# A nanobody interface on a DUF2019 protein

The nanobody (VHH) covers a mostly helical surface of a DUF2019 domain-containing protein from Cystobacterineae. The site runs from helices in the target's N-terminal half, across a helix near its C terminus, to the loop that ends the chain.

Target sequence: MIARKFQKATSEELVEEYARAAVDYERALNAADSRTANRAQDRLTEAYRELRNRAAASMLLPLLQSEDEIIRSFVATHALEFAPEHGEPVLLWLAGRPGPHRTPAKYALKAWREGTLKFP

Starting nanobody: EVQLVESGGRLVRTGGSLRLSCAASGSTSSIYFVGWFRQAPGKEREVVAEINLGEGYTWHADFVKGRFTISRDNAKNTVYLQMNSLKPEDTAVYYCAAFDVESDELYWGQGTQVTVSS

In silico complex, binder last:
Amino acid sequence: MIARKFQKATSEELVEEYARAAVDYERALNAADSRTANRAQDRLTEAYRELRNRAAASMLLPLLQSEDEIIRSFVATHALEFAPEHGEPVLLWLAGRPGPHRTPAKYALKAWREGTLKFP
Amino acid sequence: EVQLVESGGRLVRTGGSLRLSCAASGSTSSIYFVGWFRQAPGKEREVVAEINLGEGYTWHADFVKGRFTISRDNAKNTVYLQMNSLKPEDTAVYYCAAFDVESDELYWGQGTQVTVSS
């Protein structure tokens, strides 16, 4: 039901939407627009869930090389579910450096290592 | 979904004190981390303090250490930021954000304005 509007999108289009939603999220936060940021995160999560439903989440892995750290942050977190050997190193790197991605990376890693992080 | 509402921001004099509240509603049973962030005009949003609701430990940024204290009310879905010895540099919109381990999402509140006058 939630992914109804994404059902006709190709998996490549879903990866593009994922990346666009990540950038929109960061832009909204920089503009102090938390409502738009929360909605962009919902769009990103919906794209991830549809890719996962198609067994195509691995198509996100090239985004771990994105020059945009917000994109790398989101993909690395989702990769804890489908490819933790790829996601964990990127989150460790983000958590070890200053900037806006440090705290979310720390939270995701801690919850994941404790076995409490879910991807519904 | 989780909804967060900050409150308590207002104008205060340098050296004054203020307590901010972050009230969570909706599906709150899986909120595991809450952080206070602030954003001054033209600057990036920065973390001020964090609390782990499961283990109870807290963390505070060096620039507020000894002045601000994050805490929670165990009976309420509310996290607080006690702000003492306020400086003009603390002027910002303060946001709470909650990390929900069941949805793997970080939810943001709308923000509350704190203004510290000389």
């Amino acid at each position: 039901m939630i992914a109804r509007k994404f059902q006709k999108a190709t998996s490549e289009e879903l990866v593009e939407e994922y990346a666009r939603a990540a950038v929109d999220y960061e832009r909204a936060l920089n503009a102090a627009d938390s409502r738009t940021a929360n909605r962009a995160q919902d769009r990103l999560t919906e794209a991830y869930r549809e890719l996962r439903n198609r067994a195509a989440a691995s198509m996100l892995l090239p985004l771990l090389q994105s020059e945009d750290e917000i994109i790398r942050s989101f993909v690395a977190t989702h990769a804890l579910e489908f490819a933790p050997e790829h996601g964990e190193p990127v989150l460790l790197w983000l958590a070890g450096r200053p900037g806006p991605h440090r705290t979310p990376a720390k939270y995701a890693l801690k919850a994941w290592r404790e076995g409490t992080l879910k991807f519904p | 979904e989780v909804q967060l509402v900050e409150s308590g921001g207002r104008l205060v004099r340098t050296g004054g004190s203020l307590r901010l509240s972050c009230a969570a509603s909706g599906s709150t049973s899986s909120i595991y981390f809450v952080g206070w962030f602030r954003q001054a005009p033209g600057k990036e949003r920065e973390v001020v303090a964090e609390i782990n609701l499961g283990e109870g430990y807290t963390w505070h940024a060096d620039f507020v250490k000894g002045r601000f204290t994050i805490s929670r009310d165990n009976a309420k879905n509310t996290v607080y930021l006690q702000m003492n010895s306020l400086k003009p540099e603390d002027t910002a919109v303060y946001y709470c954000a909650a990390f929900d381990v069941e949805s793997d999402e970080l939810y943001w509140g709308q923000g509350t304005q704190v203004t510290v006058s000389s």

All structures here are modelled, and every statement about binding is a prediction from those models, not a measurement. Numbering is sequential along each chain and follows no antibody scheme. Each variant is built on the best design so far and compared with it.

## CDR2 and the target's C-terminal helix

E50I replaces a CDR2 glutamate that forms a salt bridge with target K106, hydrogen-bonds to target T103 and rests against target Y107. The prediction is a large loss for binding. The variant cannot be placed reliably on the target, so its contacts are unknown. A likely cause is that isoleucine can supply neither the charge nor the hydrogen bond.

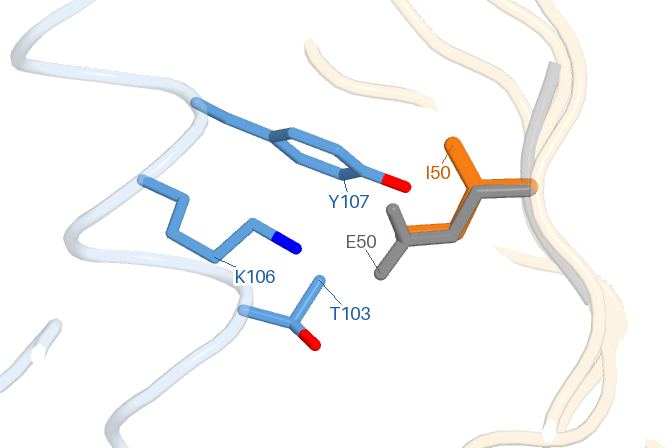
E50I, overlaid on the earlier design's pose, with the old side chain in gray, the new one in orange and target T103, K106 and Y107 in blue. The close-ups each come from a single predicted structure, whose polar contacts are dashed; the text follows the consensus of the predictions, so the two can differ.

## The acidic stretch of CDR3

E105S changes a residue that touches target Q41 and hydrogen-bonds to target T45, while lying near the target's acidic D42. In terms of predicted binding, it is an improvement over the starting design, and it is carried forward. Serine hydrogen-bonds to target Q41, and binder Y107 gains contact with target N38 and a hydrogen bond to target D42. The small, neutral side chain probably relieves charge repulsion and lets the loop settle.

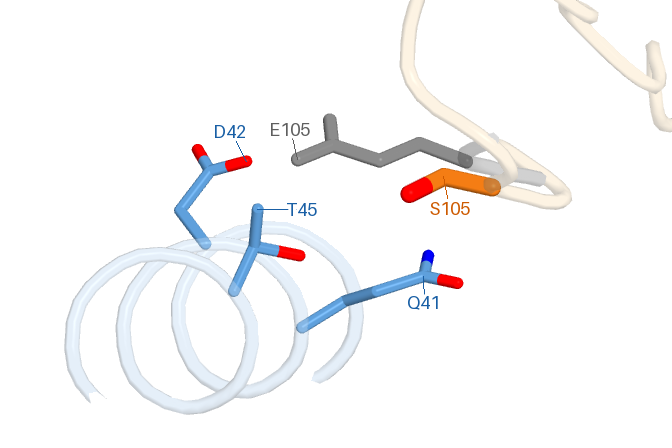
E105S beside target Q41, D42 and T45.

D104A replaces the neighbouring aspartate, which at this stage hydrogen-bonds to target H78 and lies against target F119. Computed affinity improves greatly over the best design so far, and D104A is kept. Alanine sits against target L117. This nonpolar patch seems to suit a methyl group better than a carboxylate, which is costly to shield from water even when it has a hydrogen bond.

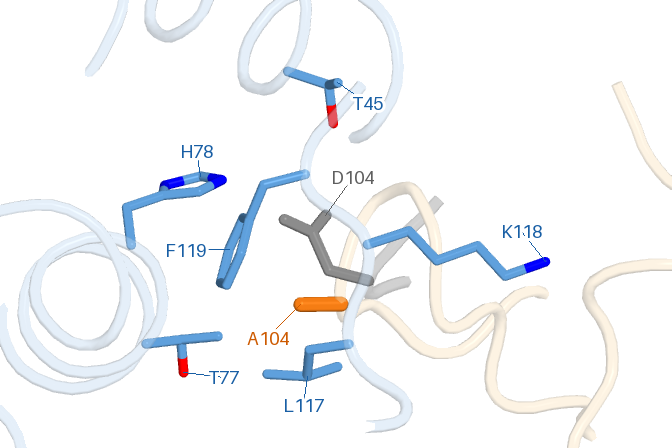
D104A among target T77, H78, L117 and F119.

## Contacts along the C-terminal helix and tail

E50M+E102N+Y107V alters CDR2 and CDR3 together. Binder E50 bonds to target K106 and Y107. Binder E102 touches target K118 and P120 and has a backbone hydrogen bond with target R49. The binder's own Y107 meets target N38, Q41 and D42. For this variant, binding is expected to deteriorate sharply.

Methionine touches target T103 and Y107 but makes no salt bridge, while the asparagine and valine only graze the target. The lost charge pair is a plausible cause, though the effects of the replacements cannot be separated.

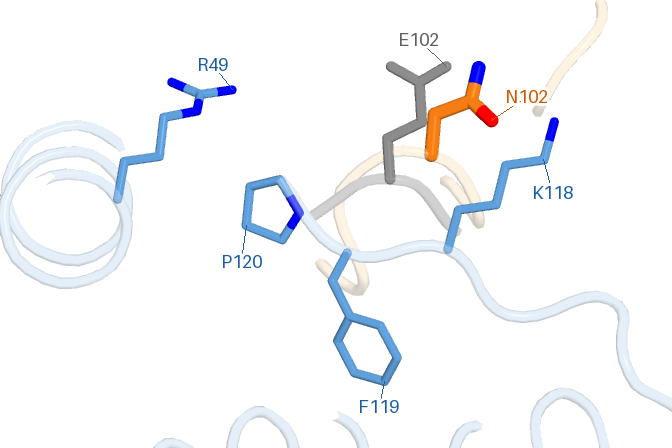
E102N with target R49, K118, F119 and P120.

F33S removes a CDR1 ring that lies against target Y107 and K110. With this replacement, modelled binding stays about flat, and the phenylalanine is retained. Serine still touches target Y107, and target K110 picks up a hydrogen bond from binder Y32 and a salt bridge from binder E55. These neighbours may make up for the missing ring.

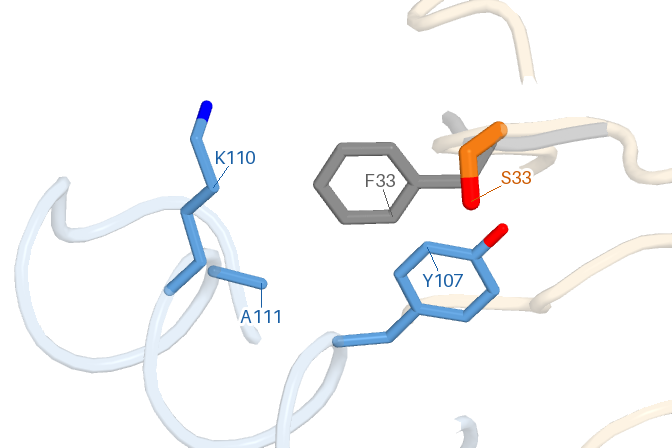
F33S near target Y107, K110 and A111.

E102L puts leucine in place of the CDR3 glutamate that contacts target R49, K118 and P120. It comes out as a predicted loss for binding. Of those partners, leucine keeps only K118, and binder Y32 and Y107 lose contact with target T116 and Q41, respectively. A small shift in how the nanobody sits may be responsible.

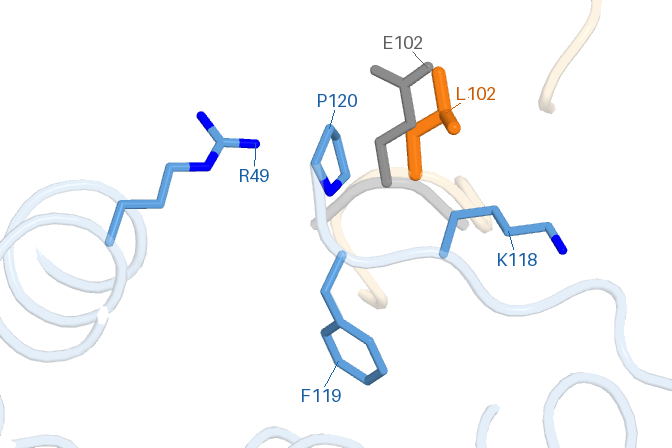
E102L alongside target R49, K118, F119 and P120.

F33S+E50L+E102D involves all three CDRs. Binder F33 covers target Y107 and K110, binder E50 pairs with target K106 and Y107, and binder E102 reaches target R49, K118 and P120. For modelled binding, the combination is a step backward from the best design so far.

Serine keeps contact with target Y107, leucine meets target T103 and Y107 without polar bonds, and the shorter aspartate hardly reaches the tail. Since F33S alone changes little, suspicion falls on the other replacements.

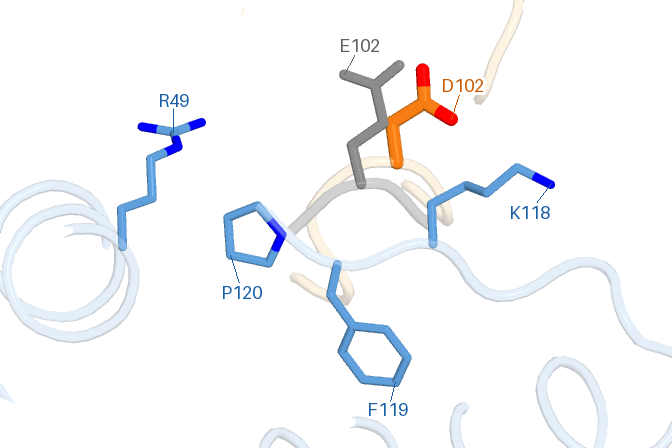
E102D with target R49, K118, F119 and P120.

E50Y places an aromatic ring where glutamate forms a salt bridge with target K106 and a hydrogen bond with target Y107. Computed affinity declines relative to the best design so far. The new tyrosine leans on target Y107 but makes neither bond, which suggests that ring contact is no substitute for the carboxylate.

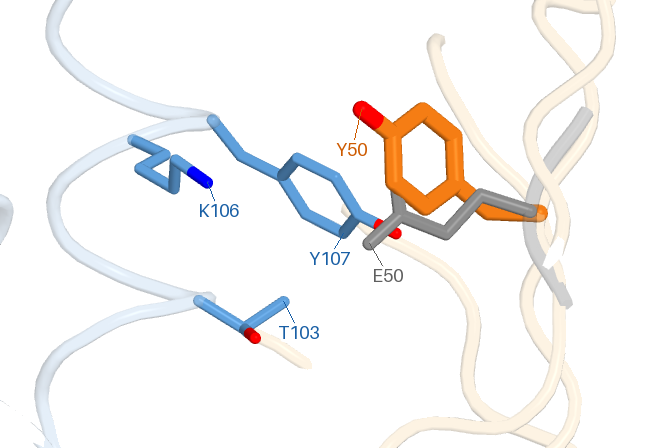
E50Y next to target T103, K106 and Y107.

V101Y enlarges a CDR3 residue that nestles against target T116, L117 and K118 and shares a backbone-to-backbone hydrogen bond with that lysine. Binding is predicted to deteriorate greatly. The backbone bond survives, but the ring lies against target A111 and T116, and both this position and binder F99 lose contact with target L117. Tyrosine is probably too bulky to preserve the close fit around that leucine.

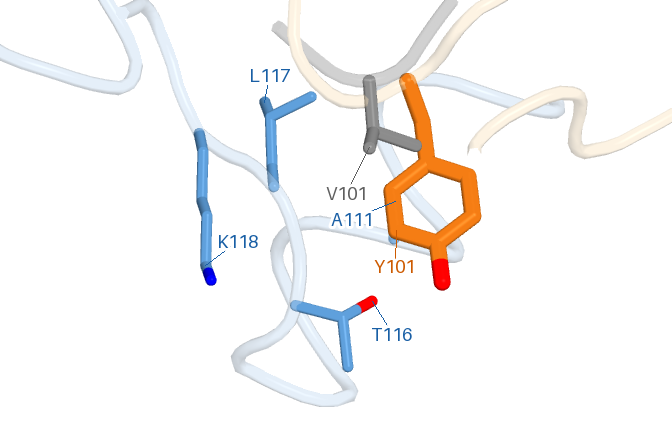
V101Y among target A111, T116, L117 and K118.

## The CDR1 and CDR2 side of the interface

In Y32M+G54E+W59L, the CDR1 tyrosine being replaced hydrogen-bonds to target E114 and touches target T116, whereas the two CDR2 residues have no consistent partner. With these replacements applied, predicted binding goes up, and all three are carried forward.

Methionine rests on target A111, leucine just brushes target K106, and binder E55 gains a salt bridge with target K110. The new glutamate lies near target E114, a normally unfavourable pairing. The nonpolar contact and salt bridge may outweigh it, but no single replacement can be credited.

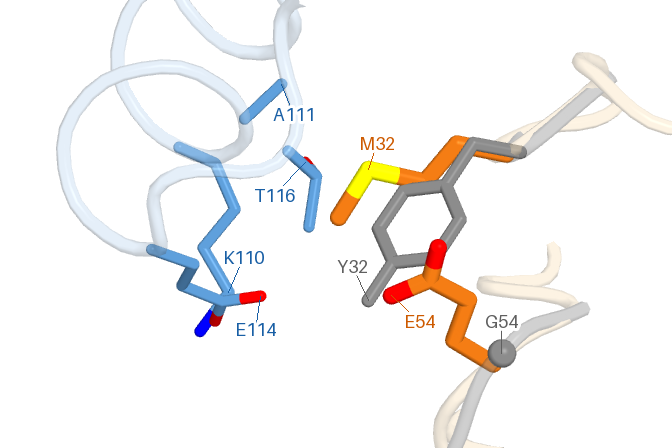
Y32M+G54E with target K110, A111, E114 and T116.

E50L, now on its own, removes the glutamate bonded to target K106 and Y107. The modelled result is a large loss for binding. Leucine retains only nonpolar contact with target Y107, and binder L106 comes away from that ring. Every variant lacking binder E50 fares worse in the predictions, pointing to a need for its charge and hydrogen bonding.

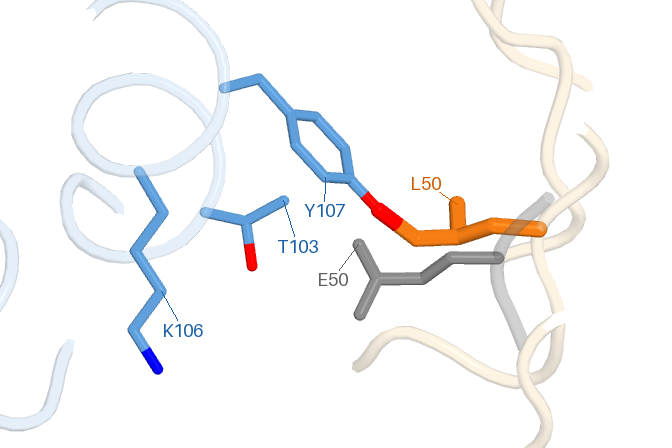
E50L beside target T103, K106 and Y107.

## The tail and the face around target Y107

E102Y replaces a glutamate whose only steady partner is now target P120. In terms of expected binding, it is neither a gain nor a loss, and it is not adopted. Tyrosine touches both target K118 and P120. The charge therefore seems dispensable in this design, and keeping contact with the proline may distinguish tyrosine from the earlier leucine, although the backgrounds differ.

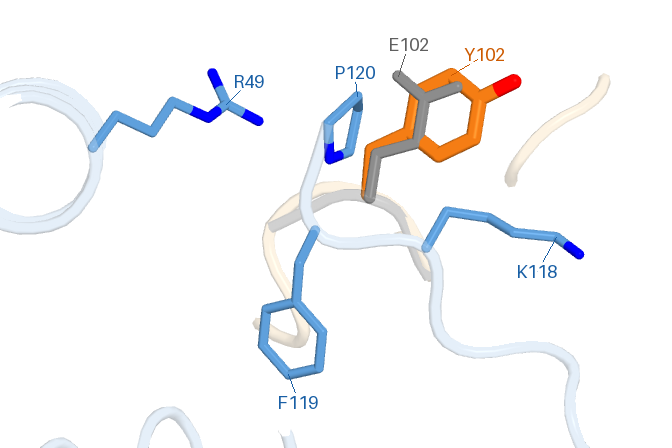
E102Y near target R49, K118, F119 and P120.

F33S+E102D+A104V changes the binder's ring on target Y107 and K110, its glutamate on target P120, and its alanine on target L117 and F119. Computed affinity falls below that of the best design so far.

Serine keeps target Y107 and aspartate keeps target P120. Valine adds target T77 to alanine's contacts, while binder F99 loses target L117. Crowding by valine is one possible explanation, but no variant tests it alone.

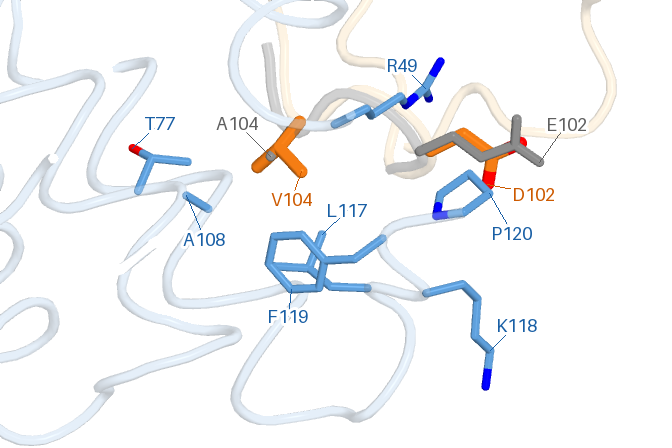
A104V+E102D with target T77, L117, K118, F119 and P120.

F33R puts a positive charge in place of the CDR1 ring on target Y107 and K110. For this variant, binding is expected to weaken severely. Arginine reaches both residues but brings its charge close to the lysine's, and the salt bridge between binder E50 and target K106 disappears. Because serine is tolerated here in an earlier design, the added charge is a likelier cause than the missing ring.

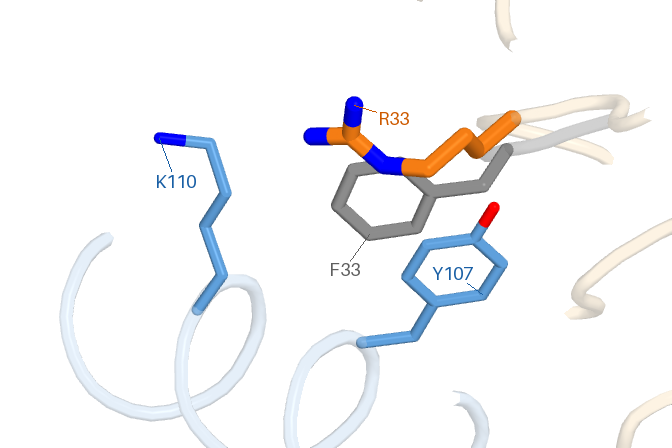
F33R against target Y107 and K110.

V101I adds a carbon to the CDR3 valine that touches target L117 and pairs with the backbone of target K118. With this change, predicted binding stays roughly level, so valine remains. Isoleucine preserves both interactions and also reaches target T116. The site appears to accept modest growth without rewarding it.

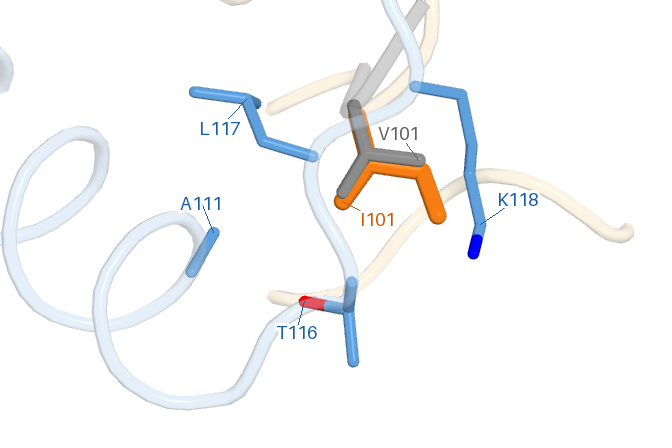
V101I among target A111, T116, L117 and K118.

F99I replaces a CDR3 ring that spans target Y107, A108 and L117. This amounts to a large predicted loss for binding. Isoleucine reaches only target Y107, and binder M32, A104 and L106 also lose nonpolar contacts. The phenylalanine probably anchors a hydrophobic cluster between the target's helix and tail, which a shorter, branched side chain cannot fill.

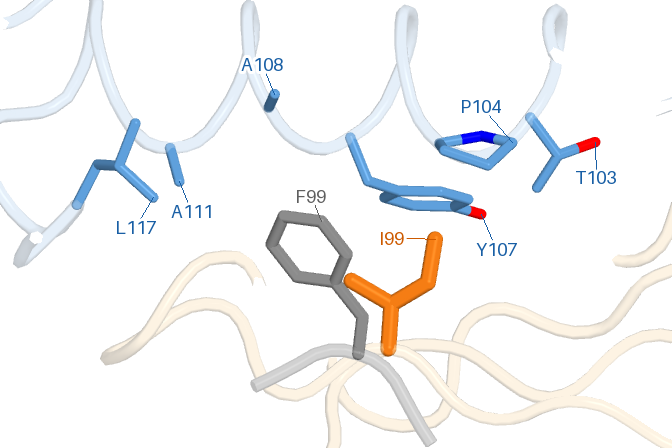
F99I with target P104, Y107, A108, A111 and L117.

## The whole interface

The best design overall carries Y32M+G54E+W59L+D104A+E105S. It is predicted to bind far better than the starting nanobody, and its interface is modelled with confidence.

Final sequence: EVQLVESGGRLVRTGGSLRLSCAASGSTSSIMFVGWFRQAPGKEREVVAEINLEEGYTLHADFVKGRFTISRDNAKNTVYLQMNSLKPEDTAVYYCAAFDVESASLYWGQGTQVTVSS

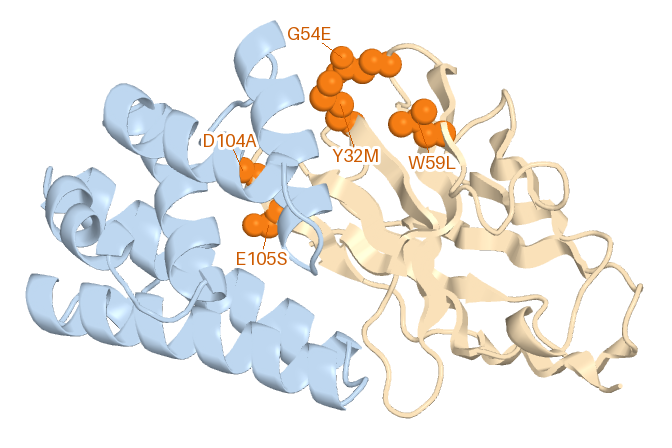
The final complex, with the target in pale blue, the binder in pale orange and side chains that differ from the start as orange spheres.

On the binder, the predictions favor glutamate at position 50 to pair with target K106, and phenylalanine at 99 to bridge target Y107 and L117. Along the target's tail, they favor valine or isoleucine at binder position 101 and a small nonpolar residue, alanine, at 104. Serine suits binder position 105, near target Q41 and D42. Binder M32, E54 and L59 are supported only as a set.

Binder position 33 tolerates phenylalanine or serine, and 102 glutamate or tyrosine. The predictions argue against uncharged replacements at 50, acidic residues at 104 and 105, arginine at 33, isoleucine at 99, a bulky ring at 101 and leucine at 102.